Substitutions in a nanobody against a bacterial Fido domain-containing protein

The starting design is a 124-residue nanobody that sits across a largely helical face of a bacterial Fido domain-containing protein, touching it with all three CDR loops. Residues are numbered sequentially along each chain, not by an antibody scheme.

Target: MIFLRKYELLEIHKKMIDEFGGTHGLRDDAALESAIAAAENRAYYNDADISVCAATYAYHISQAHAFIDGNKRIAAAASEIFLEINDEILNAPNDAIYELFMSIAAGEKSRDEVEKIFSEWLS

Starting design: EVQLVESGGGVVQPGGSLRLSCAASGFTLSRSNVYWYRQAAGIERELIASILGIVITKYADSVKGRFTISRDNSENTMYLQMNSLRAEDTGLYYCVKRPWLDDDGFPTTGPDHWGQGTLVTVSS

Modelled complex:
């Protein structure tokens, strides 16, 4: 299983802000590092599979609020790229993907609920 | 309409180099994940190189250290630099794109698009 690196997320975020708007900047570096580490730790200590790790990125990057802008977008993009790196493809309608990340950001989904959804989308 | 056009294939001796180009139209290259596949006669297509999320490059073990994928967003073109070519590298080389981000910057799904391929022959 291949995990995301902090520098990769920073470059993706920079590009996303350049292209889609918002204010550049990392407000909380430690929160970002913790969010990134969460997925790798779950794989290492709990034998989490690709779907659980992708959900972990989606949830923790969104909840970390580490960037000034674009936290929803980077959480969504990062989880999808993690799946692609590991030879998986989301099997979900585009509006369902959007609605999930909006609900995570709004605090309306638990991490367990996000994991179940990703497991269904990868099956 | 999405189009991908490969060029730069040809006949080269072992140890030689080639640079493949893939000109893209009908989509924004930076909003897609992009790939090179190859296919030798009688064999399944092999994913050999990719650029994911703008910055993440991945290579098959068979080409790692010899091939380099790159892109030029200003020309909407992607490249494959192939060095130290071997007879087993002979085949038809395809550029491929998969949607990554929609116009609002959220992940999107959709069909892969394939070029027609460019032939590389490594022969002494």
């Amino acid at each position: 299983m291949i995990f995301l690196r902090k520098y990769e997320l920073l470059e993706i975020h920079k590009k996303m802000i350049d292209e889609f708007g918002g204010t550049h900047g990392l407000r909380d570096d430690a929160a970002l590092e913790s969010a990134i580490a969460a997925a790798e730790n779950r794989a290492y200590y709990n034998d989490a599979d690709i779907s659980v790790c992708a959900a972990t990125y989606a949830y923790h990057i969104s909840q970390a609020h580490a960037f000034i802008d674009g936290n929803k977008r980077i959480a969504a993009a990062a989880s999808e790229i993690f799946l692609e790196i590991n030879d998986e493809i989301l099997n979900a309608p585009n509006d369902a993907i959007y609605e999930l990340f909006m609900s995570i950001a709004a605090g309306e989904k638990s991490r367990d609920e996000v994991e179940k959804i990703f497991s269904e989308w990868l099956s | 309409e999405v189009q991908l056009v490969e060029s730069g294939g040809g006949v080269v001796q072992p140890g030689g180099s080639l640079r493949l180009s893939c000109a893209a139209s009908g989509f924004t290259l930076s909003r897609s994940n992009v790939y090179w596949y190859r296919q030798a006669a009688g064999i399944e297509r092999e994913l050999i190189a990719s650029i994911l999320g703008i910055v993440i490059t991945k290579y098959a073990d068979s080409v790692k250290g010899r091939f380099t994928i790159s892109r030029d967003n200003s020309e909407n073109t992607m490249y494959l630099q192939m060095n130290s070519l071997r007879a087993e590298d002979t085949g038809l080389y395809y550029c491929v794109k998969r949607p990554w981000l929609d116009d609002d910057g959220f992940p999107t799904t959709g069909p892969d698009h394939w070029g027609q391929g460019t032939l590389v022959t490594v022969s002494s």

In CDR1, binder R31 forms a salt bridge with target E19, and binder Y35 hydrogen-bonds to target E84. CDR2 lays aliphatic side chains against target E8, E11, I12, K15 and I85, while its K58 pairs with target D87. CDR3 pairs its R98 with target E84, rests W100, L101 and F106 on partly nonpolar surface, and hydrogen-bonds to target N94. All structures and outcomes here are computer predictions, with binding judged from a model's score for the interface rather than measured.

The first mutant, L52I+I54G, is expected to be a stronger binder than the starting design and becomes the working design. Binder I52 keeps the contacts with target E84 and I85 and adds target I81, while G54 gives up most of the packing on target K15, which binder V55 now reaches. A closer CDR2 fit is plausible, though neither substitution can be credited alone.

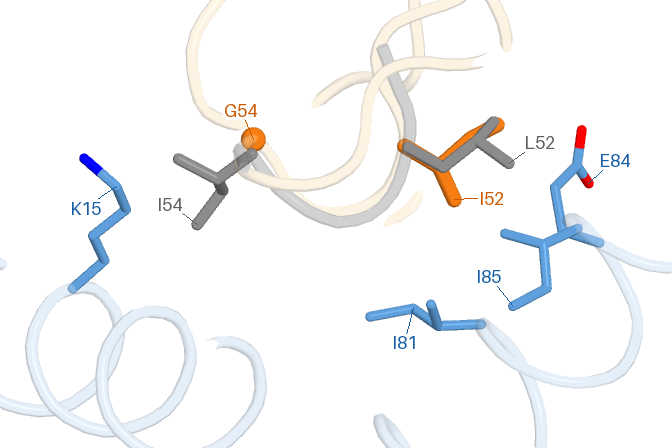
L52I+I54G, with old side chains in gray, new ones in orange, and target K15, I81, E84 and I85 in blue. These views use one predicted model apiece and draw its polar contacts as dashes; only those that persist from model to model count as bonds in the text.

L101R+F106V is predicted to destabilize the complex greatly. Binder R101 gains a salt bridge with target E80, but V106 retains only target Y98 from a patch that also included target R73, A76 and F101. Losing the broad aromatic ring may outweigh the new charge pair.

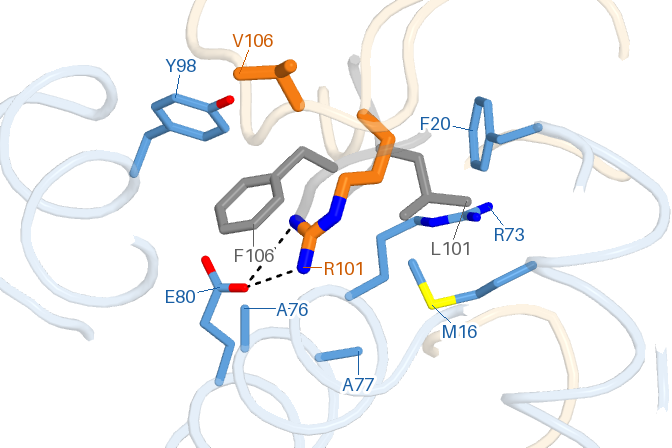
L101R+F106V beside target M16, F20, R73, A76, E80 and Y98.

By the score, R31H+R98K is inferior to the working design. Binder H31 trades the salt bridge to target E19 for a hydrogen bond, and binder K98 still pairs with target E84 but leaves target I89. Each replacement seems to reproduce only part of what arginine provides.

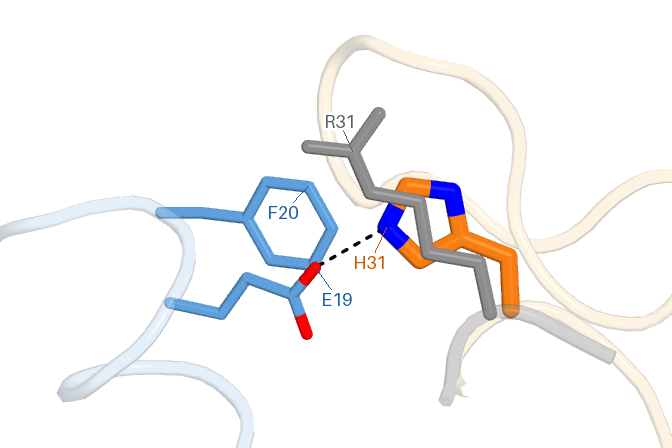
R31H beside target E19 and F20.

With V55R+T109L, the nanobody is expected to be a weaker binder. Its R55 pairs with target E11 but abandons the valine's packing on target E8, I12 and K15. Binder L109 reaches target I89, L90 and I97 at the cost of a side-chain hydrogen bond to target N94. The gains apparently fall short of the losses.

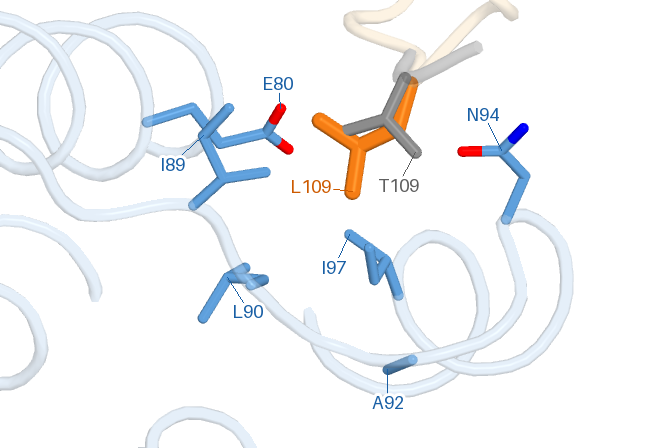
T109L among target I89, L90, N94 and I97.

V55Q+I56R is far inferior by the score, and the mutant cannot be placed reliably on the target. The original side chains cover target E8, E11, I12, K15 and I85. Long polar replacements may disrupt that packing, but there are no dependable new contacts to confirm this.

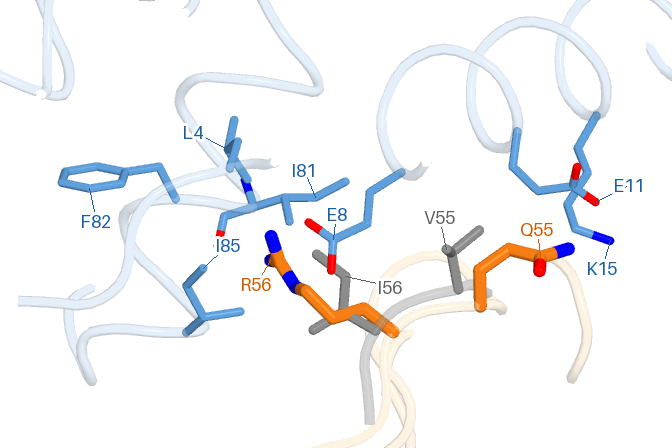
V55Q+I56R laid onto the working design's pose, near target E8, E11, K15 and I85.

For I52F+G53N, the prediction is a much weaker binder. Binder F52 keeps target E84 and I85 but loses target I81, and binder N53 only grazes the surface. Like the original leucine, phenylalanine misses a contact that isoleucine makes, suggesting that shape matters more than bulk here.

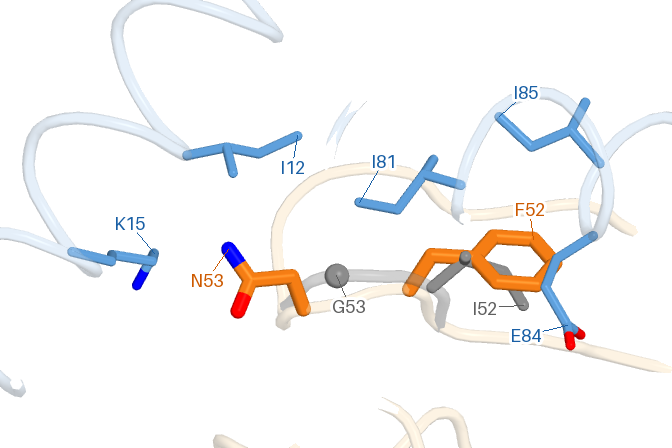
I52F+G53N near target I12, K15, I81, E84 and I85.

R31F+G105I is predicted to destabilize the complex severely. Binder F31 lies against target M16 and F20 but cannot form the salt bridge to target E19. Binder I105 meets target R73, while its neighbors F106 and P107 lose target F101 and A76, respectively, perhaps because replacing glycine shifts the loop.

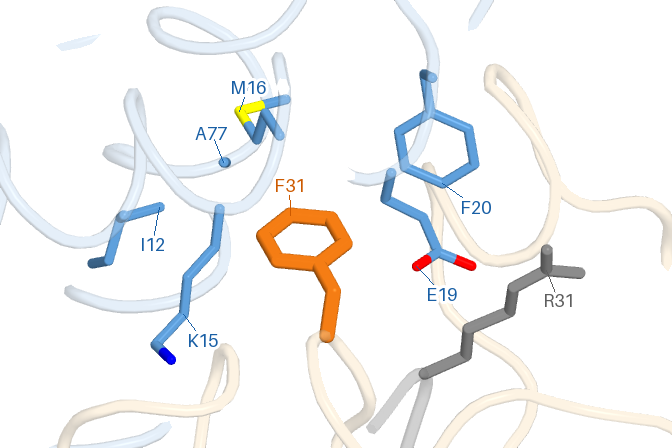
R31F with target M16, E19 and F20.

D102L+G105R is expected to be a far weaker binder. Two positions that scarcely met the target now engage it, binder L102 at target F20 and binder R105 in a salt bridge with target D95. However, binder I56, R98 and L101 lose their packing on target I85, I89 and F20, respectively, so the new contacts may displace more useful ones.

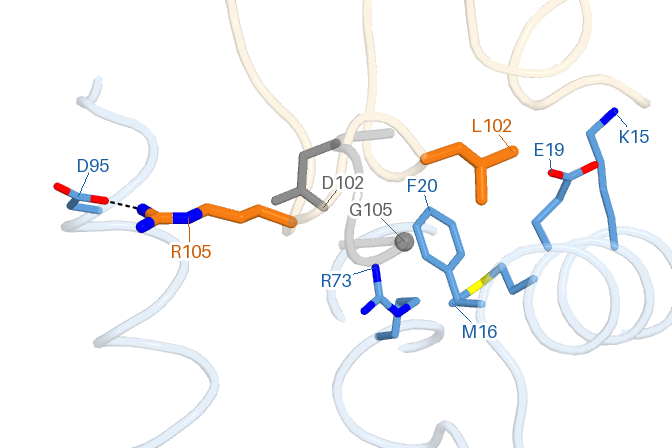
D102L+G105R near target F20, R73 and D95, with the earlier binder laid onto the new pose.

The mutant R31W+K58E is markedly inferior by the score. Binder W31 spreads over target K15, M16, E19 and F20 without a charge pair. Binder E58 loses both the salt bridge to target D87 and the hydrogen bond to the target I85 backbone. Removing two positive charges that face acidic residues is a likely cause.

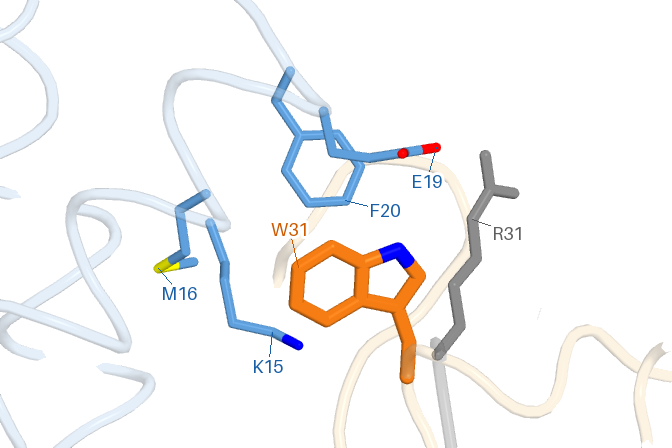
R31W against target K15, M16, E19 and F20.

V55I+R98I is predicted to destabilize the complex. Binder I55 touches the same residues as valine, whereas I98 loses target E84 and I89 and finds no lasting partner. The contacts point to the missing arginine, although the pair does not isolate it.

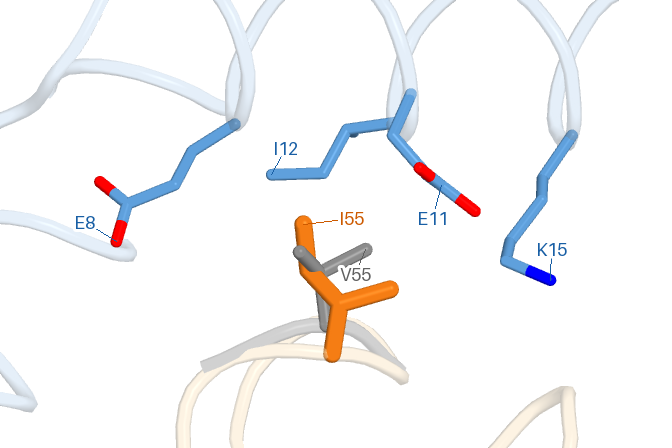
V55I beside target E8, E11, I12 and K15.

R31K+T109S is expected to give a much weaker binder. Binder S109 preserves the hydrogen bonds to target N94, while K31 stays on target F20 but no longer pairs with target E19. Positive charge alone may be insufficient at position 31, though such modest changes do not fully explain so large a drop.

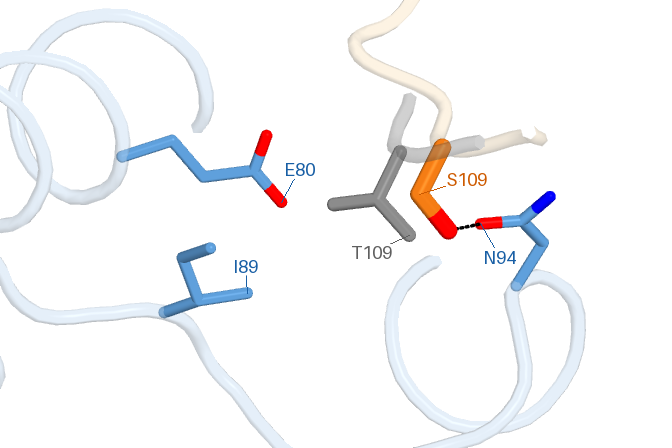
T109S near target E80, I89 and N94.

The score rates I56R+F106Q inferior to the working design. Binder R56 gains a salt bridge with target E8 and a hydrogen bond to the target F3 backbone, but approaches the like charge of target R5. Binder Q106 only brushes target R73 and Y98, again suggesting a cost to removing the ring.

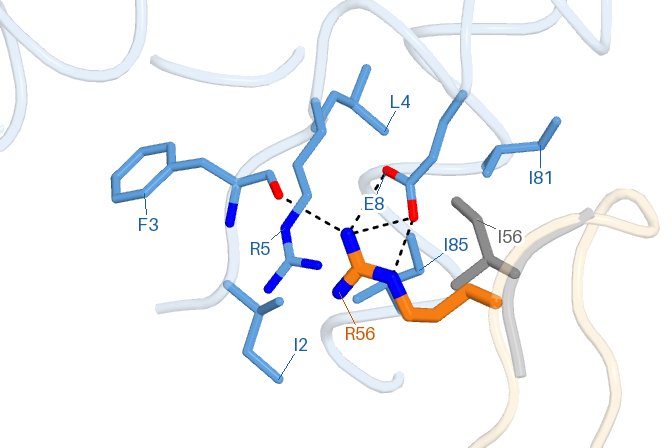
I56R among target F3, R5, E8 and I85.

R98Y+L101I is predicted to destabilize the complex sharply, and no trustworthy binding arrangement emerges. Tyrosine removes the charge that paired with target E84, and isoleucine reshapes the side chain that rested on target F20. Either could contribute, but the cause remains unresolved.

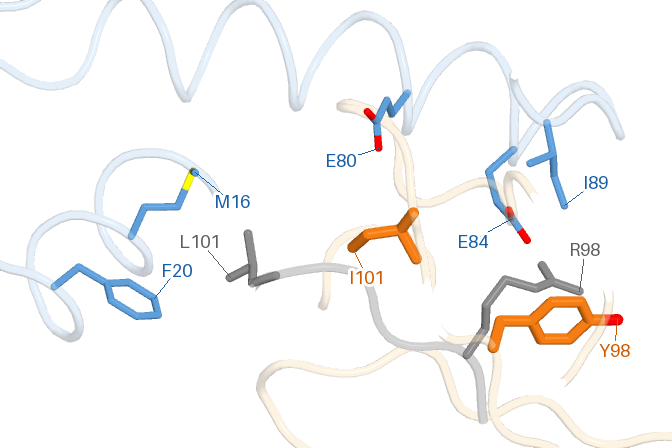
R98Y+L101I laid onto the working design's pose, near target M16, F20, E84 and I89.

W100F+D112L is predicted to stabilize the complex and is carried forward into the working design. Binder F100 contacts target A77 and I81 as tryptophan did, and position 112 has no consistent target contact before or after. Elsewhere, binder P107 gains target R73, and binder T109 loses its side-chain bond to target N94. The smaller ring or the removed charge might let CDR3 settle better, but the contacts do not clearly explain the gain.

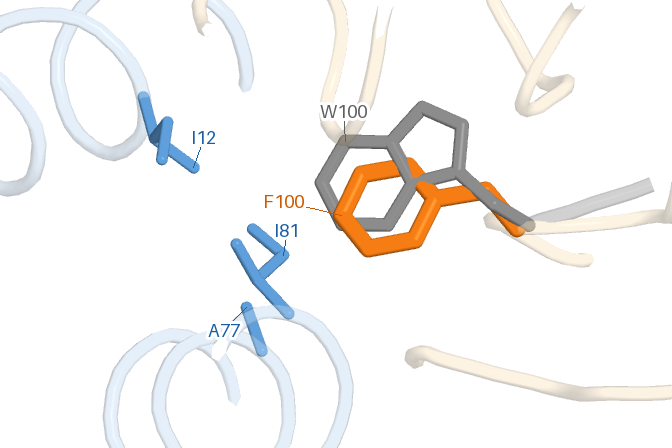
W100F beside target I12, A77 and I81.

Against this updated working design, G105M+P107R is far inferior by the score. Binder M105 reaches target Y98, and R107 exchanges the proline's packing on target M16, R73, A76 and A77 for contacts that include a salt bridge to target E80. Glycine and proline strongly influence backbone shape, so an altered loop may explain why packing is also lost at binder R31, V55 and R98.

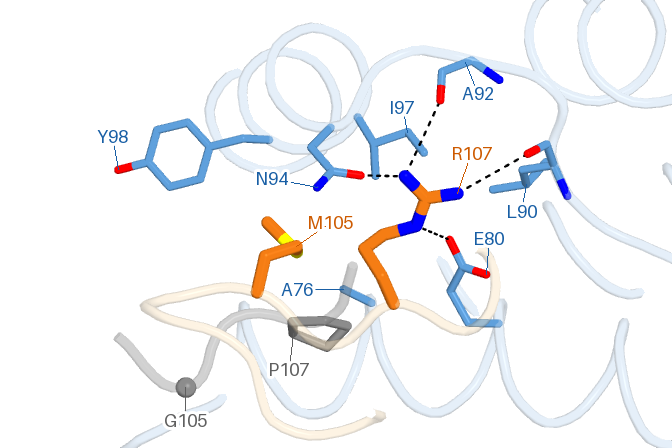
G105M+P107R among target A76, E80, L90, N94, I97 and Y98.

K58G+L101D is expected to be a much weaker binder, and its position on the target is uncertain. Glycine removes the side chain that bonded to target I85 and D87, while aspartate puts a charge where leucine met target M16 and F20. Both changes plausibly hurt.

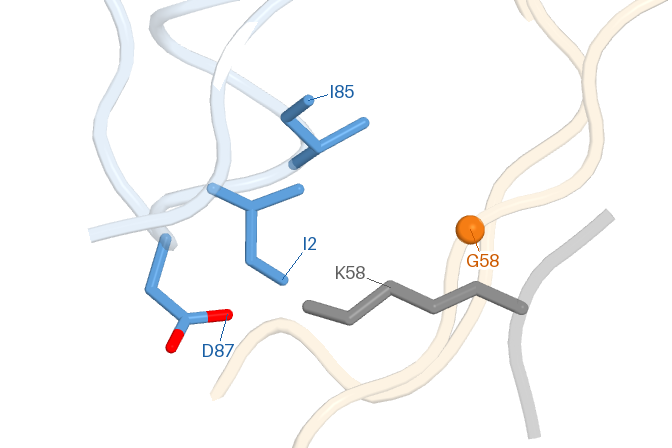
K58G near target I2, I85 and D87.

With Y35R+T108Y, a large destabilization is predicted. Binder R35 replaces the tyrosine's hydrogen bond and packing on target E84 with a salt bridge, and binder Y108 leans on target N94 without the former hydrogen bond. Target E84 is already paired with binder R98, so a second arginine may offer little in return.

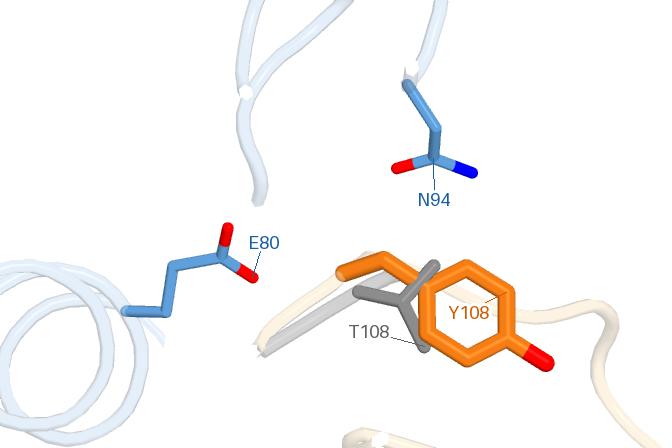
T108Y beside target E80 and N94.

R31M+T109Y is inferior by the score. Binder M31 leaves target E19 and F20 for target K15, while Y109 keeps its backbone bond and adds packing on target E80, I89, L90 and I97. That added surface apparently fails to offset the lost arginine contacts.

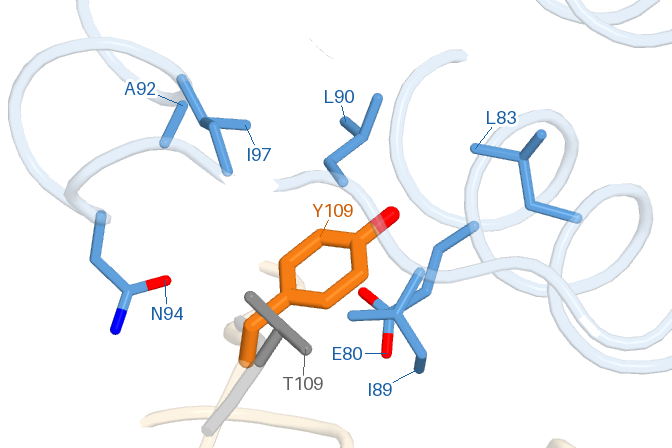
T109Y among target E80, I89, L90, N94 and I97.

The best design overall carries L52I+I54G+W100F+D112L. Its interface is modelled with confidence, and it is expected to be a much stronger binder than the starting design.

Final design: EVQLVESGGGVVQPGGSLRLSCAASGFTLSRSNVYWYRQAAGIERELIASIIGGVITKYADSVKGRFTISRDNSENTMYLQMNSLRAEDTGLYYCVKRPFLDDDGFPTTGPLHWGQGTLVTVSS

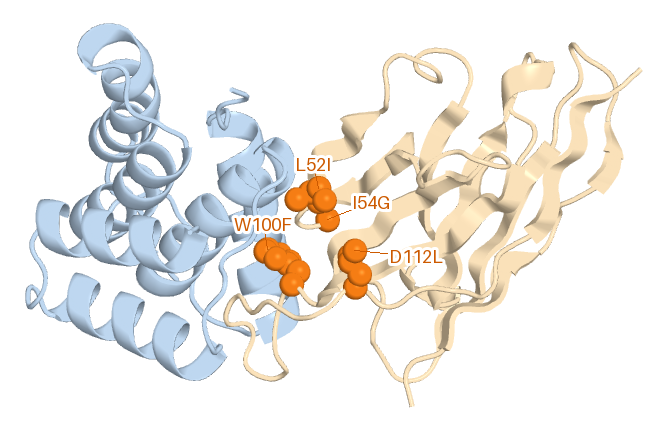
The whole final complex, with the target in pale blue, the binder in pale orange, and side chains that differ from the start as orange spheres.

For this target, the predictions favor a binder that combines specific charge pairs with well-fitted nonpolar packing, although paired substitutions leave each position's role an inference. They favor binder R31, K58 and R98 opposite target E19, D87 and E84, supported by hydrogen bonds from binder Y35 to target E84 and from binder T108 and the backbone at 109 to target N94. In CDR2, the preferred side chains are the compact, branched I52, V55 and I56, alongside glycines at 53 and 54. In CDR3, they are phenylalanines at 100 and 106 and leucine at 101, with G105 and P107 retained. The predictions argue against replacing the salt-bridging residues, putting polar or charged groups at the packing positions, and adding bulk at the loop glycines, even when doing so creates a new contact.